# Nanobody mutations against a Polarella glacialis PWI domain-containing protein

Target, the PWI domain-containing protein: MRNLIKQVPTDKKKAFEFEIDWQCVHDHNIIEKKLRPWVKKKVTEFLGNEEQGMIEFIMRKVTAQSKPEGILAELEGFLDDEAENFTLKMWRMLIFEVLRVKAR

Starting nanobody, numbered sequentially along the chain: QVQLQESGGGSVQAGGSLRLSCVASGSIDHIPLMDWYRQAPGKQRELVAGITRRGNTRYGDFVKGRFTISRDNAKNTVYLQMDSLKPEDTAVYYCAAKVVYSDSTPVTYWGHGTQVTVSS

The two are predicted to dock like this:
């Protein structure tokens, strides 16, 4: 478990270029089971409320397999300097969960 | 639709203080995030401060404790207290209201801006 995180790129460029196995993401419901709870938590921390519209916006973009650079660009208009850290951590979590499922 | 009106700008000597206000009006249910941005000639617009509906704040790195954002939800008003002003703070200051509509579309509304000029 802890050694899997070492396989997840920490560098933004490498993380964003990582080839996501989207079939795996879909088949194991990773977006709903793992990403949504995390996104809800982070959006609530930043905005002070559980802003469902922002949560659904982010979930819609990931579900559509949007490029992470595009997601970052859209979030910068709302989250400003927090957008990069948020998007990188979200993408690293997506990579980690795919690796974890495949290691089982 | 949200309309924003800034006030409180003006000229001040270095080391002085100004207090900006921004009143939001129009079709307002709630505004999750209200921010102040600034733009000097030839520079990109940059975040000065932001405040959530519950009062959580964030600041641009250049602020370094000199500015304080606050919000009165009952009046749909956001304030920026600017202390220890420097000539580098000279810019047009813009109020922004950031909302997300029911179709999950994020929108930022902008005010017209108020000039702040800090002389040496």
């Amino acid at each position: 478990m802890r050694n899997l995180i070492k396989q997840v790129p920490t560098d933004k460029k490498k993380a964003f270029e990582f080839e996501i196995d989207w079939q795996c993401v879909h088949d194991h419901n990773i977006i709903e089971k793992k990403l949504r709870p995390w996104v809800k938590k982070k959006v609530t921390e930043f905005l002070g409320n559980e802003e469902q519209g922002m949560i659904e916006f982010i979930m819609r973009k990931v579900t559509a397999q949007s490029k992470p650079e595009g997601i970052l660009a859209e979030l910068e208009g709302f989250l400003d300097d927090e957008a990069e850290n948020f998007t990188l951590k979200m993408w690293r979590m997506l990579i980690f969960e795919v690796l974890r499922v495949k290691a089982r | 639709q949200v309309q924003l009106q800034e006030s409180g700008g003006g000229s001040v000597q270095a080391g002085g203080s100004l207090r900006l206000s921004c009143v939001a009006s129009g079709s307002i249910d709630h505004i999750p995030l209200m921010d102040w941005y600034r733009q000097a000639p030839g520079k990109q617009r940059e975040l000065v401060a932001g405040i959530t509906r519950r009062g959580n704040t964030r600041y641009g790195d250049f602020v370094k404790g000199r500015f304080t954002i606050s919000r009165d939800n009952a009046k749909n008003t956001v304030y920026l207290q600017m202390d220890s002003l420097k000539p580098e703070d000279t810019a047009v200051y813009y109020c922004a209201a950031k909302v997300v509509y029911s179709d999950s579309t994020p929108v930022t509304y902008w005010g017209h801006g108020t000039q702040v000029t800090v002389s040496s």

All structures and binding effects here were computed, not measured, and may be mistaken.

## CDR3 and the surface around target F78

Following R53L/V99A/P106L in round 1, the complex showed impaired predicted binding. Binder P106 had rested against target F57 and F78, whereas binder R53 only grazed target L47 and N49, and binder V99 grazed target F78. The variant had no reliable pose, so the mutations could not be assessed individually.

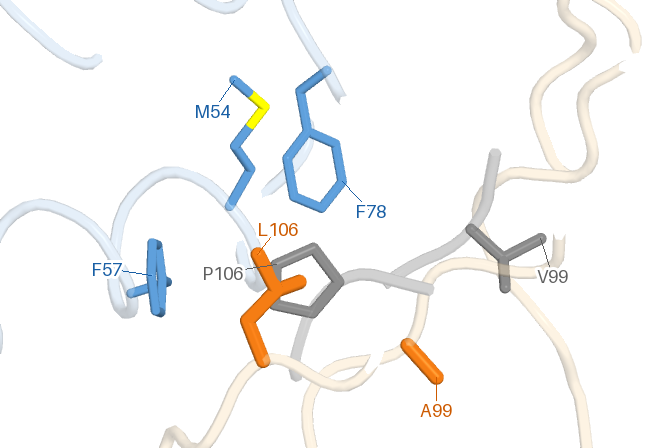
P106L and V99A near target M54, F57 and F78, with old side chains gray, new ones orange and target residues blue. Each close-up shows one of several predicted models, with close polar atoms joined by dashes; the text follows the consensus of the predictions, so the two can differ.

With V100L in round 2, predicted binding went down. Binder V100 had nestled against target G53, M54 and F78. Leucine preserved the hydrophobic character, but the variant could not be placed with confidence, and the contacts offered no explanation.

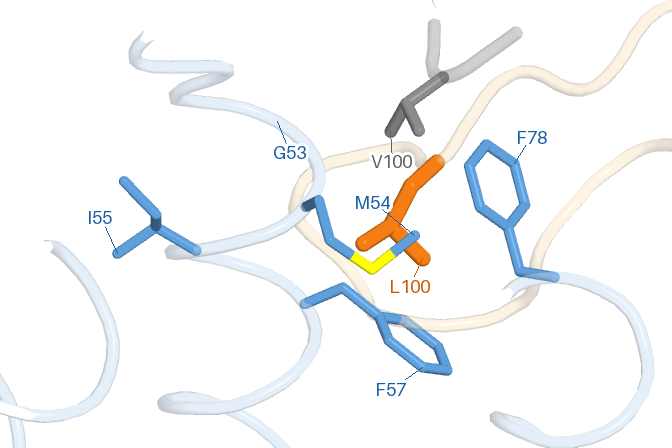
V100L, laid onto the earlier pose, near target G53, M54, F57 and F78.

## CDR1, CDR2 and the neighboring contacts

Under P32A/R54P/Y101R in round 3, the modelled interface became stronger, and this design became the incumbent. Binder A32 still lay against target E51. Binder P54 kept the packing on target G48 and N49 without arginine's hydrogen bonds, and binder R101 brushed target G53, where tyrosine had made no steady contact.

Elsewhere, binder R53 gained a salt bridge to target E51, binder T52 a hydrogen bond to the target L47 backbone, and the binder S102 backbone a hydrogen bond to target R60. Binder H30 lost its bond to target E51, and binder S104 left target E56 and F57. The loops may have settled differently, though no single mutation could be credited.

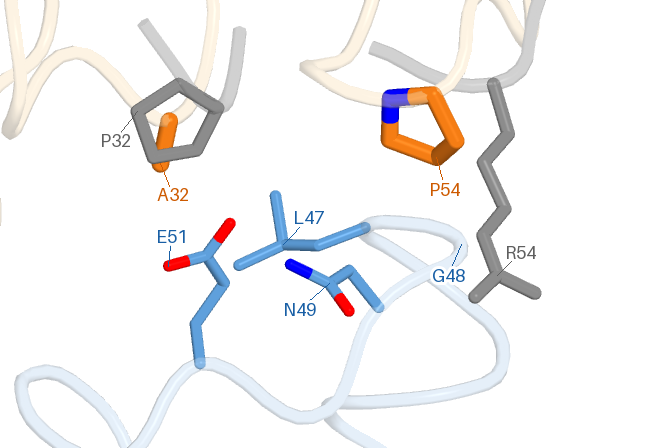
R54P and P32A beside target L47, G48, N49 and E51.

In round 4, R58Y was flagged for a large predicted loss of affinity. Binder R58 had lain against target F46 and formed a salt bridge with target D80. Tyrosine cannot supply that positive charge, which plausibly explained why no dependable pose emerged.

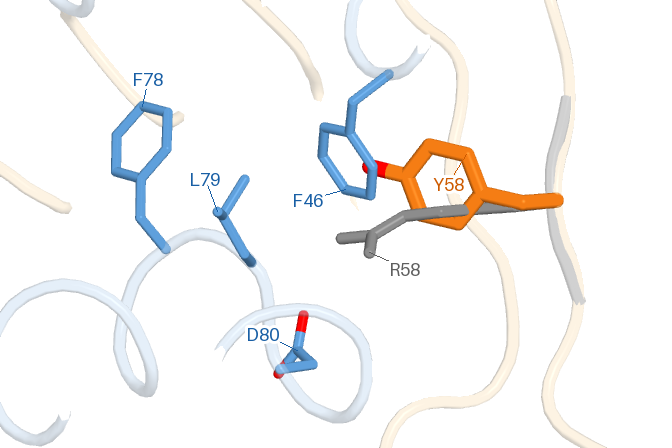
R58Y, laid onto the earlier pose, near target F46, F78 and D80.

The binder bearing A32L/L33F/D103E in round 5 was predicted to stick far less well than the incumbent. Binder A32 had contacted target E51, binder L33 had skimmed target F46, L47 and F78, and binder D103 had skimmed target R60. All the replacements were larger, so crowding was possible, but there was no trustworthy pose to confirm it.

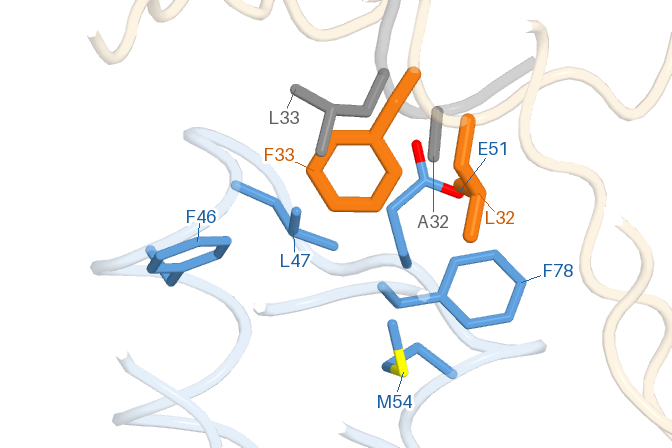
L33F and A32L near target F46, L47, E51 and F78.

Following L33I/P54D/T105D in round 6, the complex showed weaker computed binding. Binder I33 made firmer contact with target L47 than leucine had, while binder D54 kept target N49 but lost G48. Binder D105 exchanged threonine's packing on target F57 for a salt bridge to target R60. Binder N56 also gained a hydrogen bond to the target F46 backbone, and binder K98 packed against target G77. The additions apparently did not offset the lost packing or the cost of desolvating new charges.

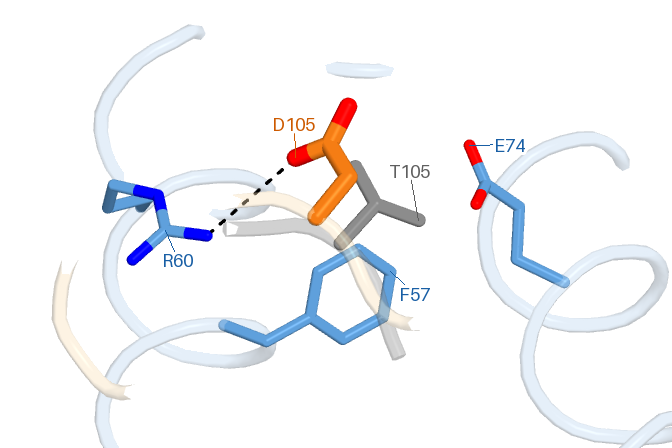
T105D beside target F57, R60 and E74.

## The polar contacts at target R60 and D80

With S104T in round 7, predicted binding stayed about level, and the incumbent was retained. Serine and threonine both bonded to target R60 through the binder backbone, which probably made the extra methyl group unimportant.

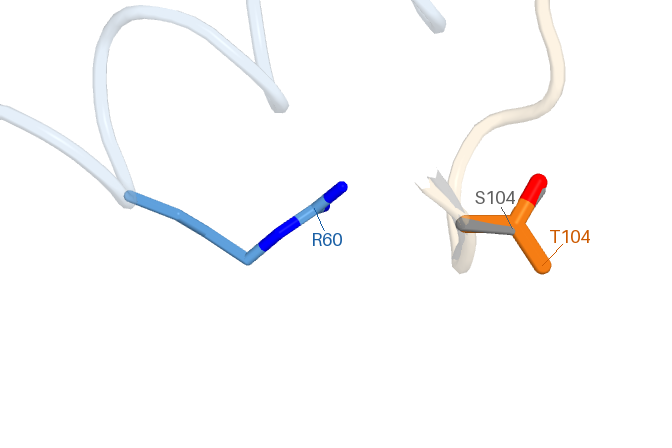
S104T beside target R60.

Under P54E/K98L/S104D in round 8, the predicted interface became much weaker, with no credible pose. Binder K98 had bonded to the target G77 backbone, lain along target F78 and paired with target D80. Leucine could replace neither polar interaction. That was a likely cause, although the new acids also altered binder P54, which had met target G48 and N49, and binder S104, next to target R60.

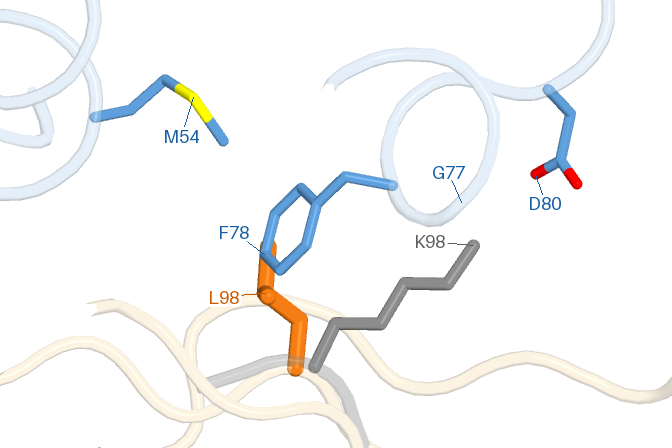
K98L, laid onto the earlier pose, near target G77, F78 and D80.

## The target F46–L47 patch and its surroundings

In round 9, T52A was flagged as making little difference to predicted affinity and was not adopted. Binder A52 still touched target L47 but lacked threonine's hydrogen bond to its backbone, suggesting that this bond contributed little.

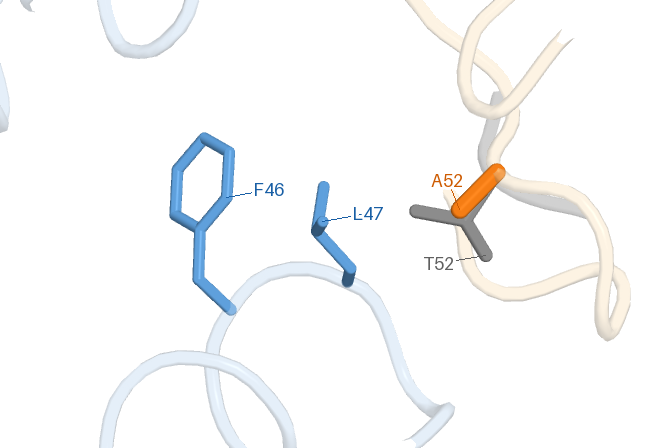
T52A beside target F46 and L47.

The binder bearing L33I/T52M/S102E in round 10 was predicted to stick better than the incumbent and replaced it. Binder I33 again packed against target L47. Binder M52 gave up threonine's hydrogen bond but reached both target F46 and L47, as suits a long, flexible, nonpolar side chain. Binder E102 added contact with target Q52 and kept the backbone bond to target R60. This round alone could not apportion the gain.

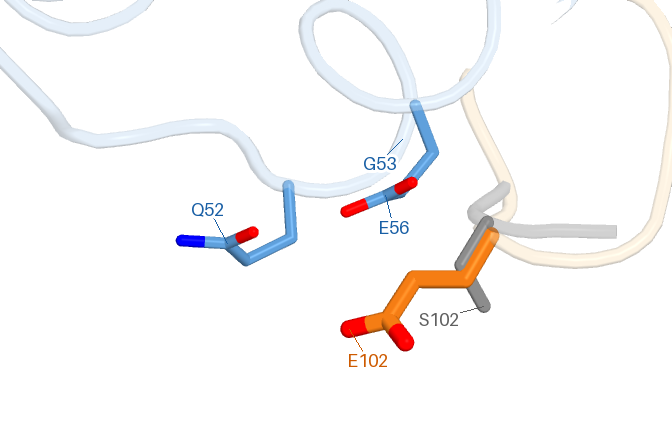
S102E near target Q52, G53 and E56.

Following N56Y/V100F/T105V in round 11, the complex showed severely impaired predicted binding. Binder N56 had lightly touched target F46, L47 and G48, binder V100 had fitted against target E51, G53, M54 and F78, and binder T105 had rested on target F57. The aromatic rings may have been too bulky, but no reliable pose was available to show this.

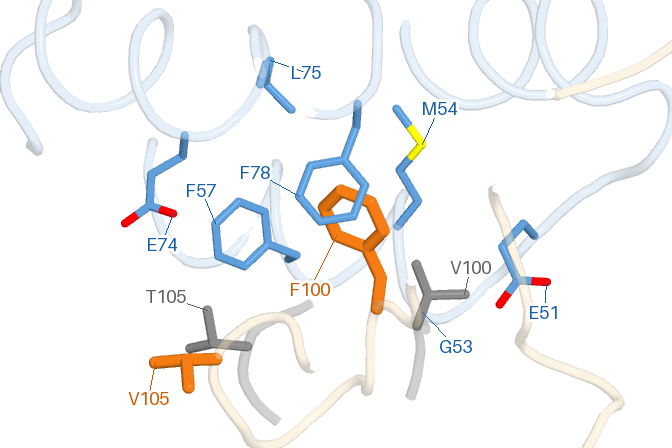
V100F and T105V near target G53, M54, F57 and F78.

With the reversion M52T in round 12, predicted binding fell. Binder T52 recovered its bond to the target L47 backbone but did not reach target F46, and binder Y37 lost its packing on target D80. This isolated a benefit of methionine. Since alanine and threonine had performed alike, nonpolar reach seemed to matter more than the hydrogen bond.

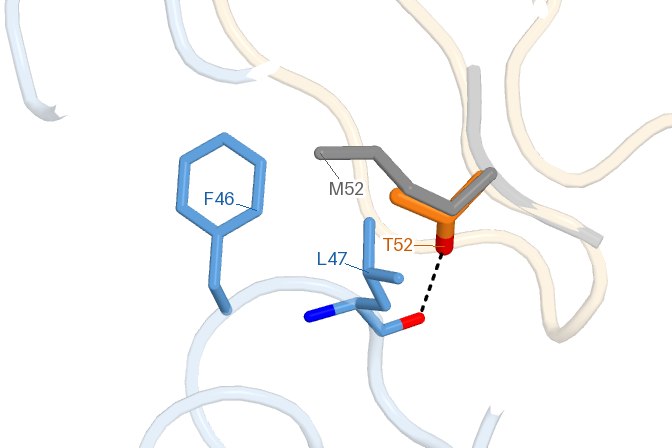
M52T beside target F46 and L47.

Under N56W/K98Y/V99I in round 13, the modelled interface became far weaker, and the pose was uncertain. Binder N56 and V99 had been marginal contacts, near target F46–G48 and F78 respectively. Binder K98 again lost the charge that paired with target D80, a plausible cause, though tryptophan's bulk could also have contributed.

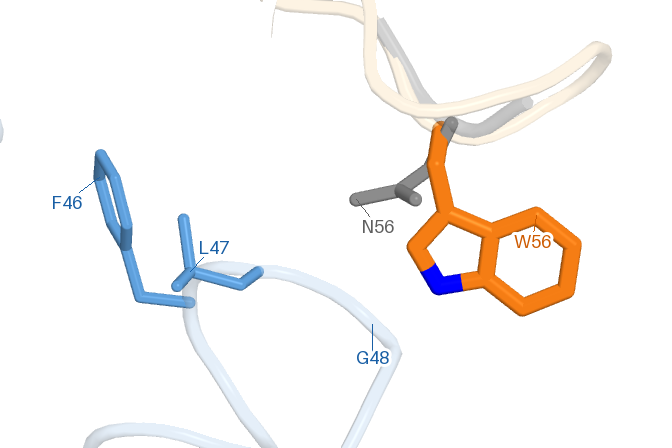
N56W, laid onto the earlier pose, near target F46, L47 and G48.

## The target surface from E51 to R60

In round 14, V100L was flagged for a predicted affinity gain and was carried forward. Binder L100 met target E51, G53, M54 and F78, just as valine had, while binder R58 lost its packing on target F46. The same mutation had been unfavorable in round 2. Leucine may have filled the site better only after the intervening mutations, although the contacts did not reveal why.

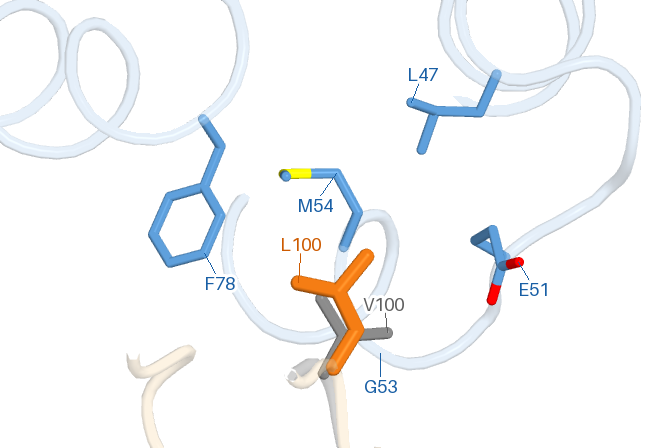
V100L among target E51, G53, M54 and F78.

The binder bearing A32P in round 15 was predicted to stick much less well than the incumbent and lacked a convincing pose. Binder A32 had lain against target E51, as had proline in the starting design. Proline's constrained backbone was therefore perhaps unsuitable only among the newer neighbors.

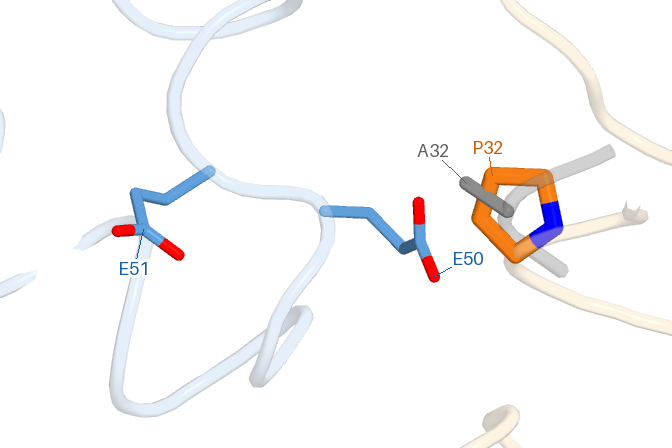
A32P beside target E50 and E51.

Following N56Q/E102L/S104L in round 16, the complex showed sharply reduced predicted binding and no dependable pose. Binder N56 had been peripheral to target F46–G48, binder E102 had contacted target Q52, and the binder 102 and 104 backbones had bonded to target R60. Leucines may have suited this polar edge poorly, but their effect was not isolated.

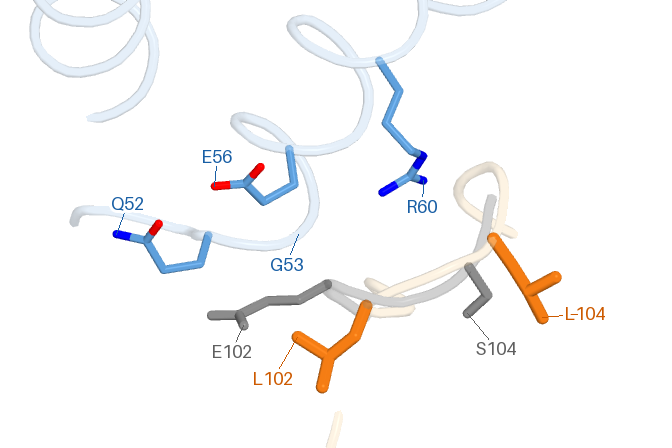
E102L and S104L, laid onto the earlier pose, near target Q52, E56 and R60.

## What the target wants from a binder

The best design came from round 14 and carried P32A/L33I/T52M/R54P/V100L/Y101R/S102E. It had a confidently modelled interface and far better predicted binding than the start.

Its sequence: QVQLQESGGGSVQAGGSLRLSCVASGSIDHIAIMDWYRQAPGKQRELVAGIMRPGNTRYGDFVKGRFTISRDNAKNTVYLQMDSLKPEDTAVYYCAAKVLREDSTPVTYWGHGTQVTVSS

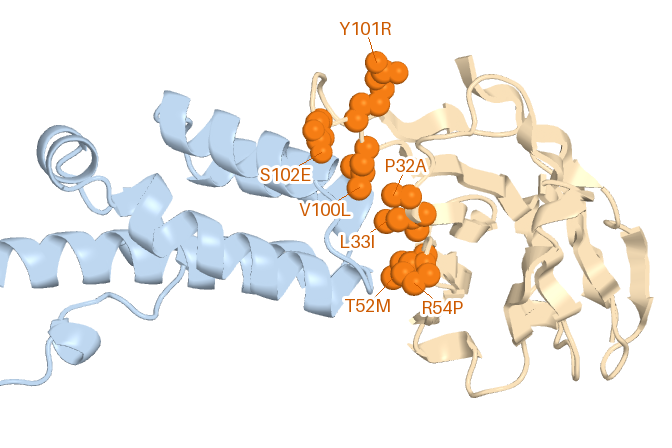
The final complex, with the target pale blue, the binder pale orange and side chains differing from the start as orange spheres.

The predictions favored positive side chains at binder 58 and 98, both pairing with target D80, which also accepted a hydrogen bond from binder Y37. Binder D35 remained near that like charge and was never varied. Binder R53 supplied a further salt bridge to target E51.

They also favored moderately sized nonpolar side chains: binder M52 and I33 against target L47, and, in the later background, binder L100 against target M54 and F78. The best design had compact residues at binder 32 and 54, and binder T105 and P106 covered target F57. Target R60 was held by the binder backbone at 102 and 104, with serine or threonine about equally suitable at 104.

The predictions argued against removing the charges facing target D80 or restoring proline at binder 32. Aromatics at binder 33, 56 and 100 and leucines near target R60 also fared badly, though only in combinations. Preferences at binder 32 and 100 appeared to depend on the surrounding sequence.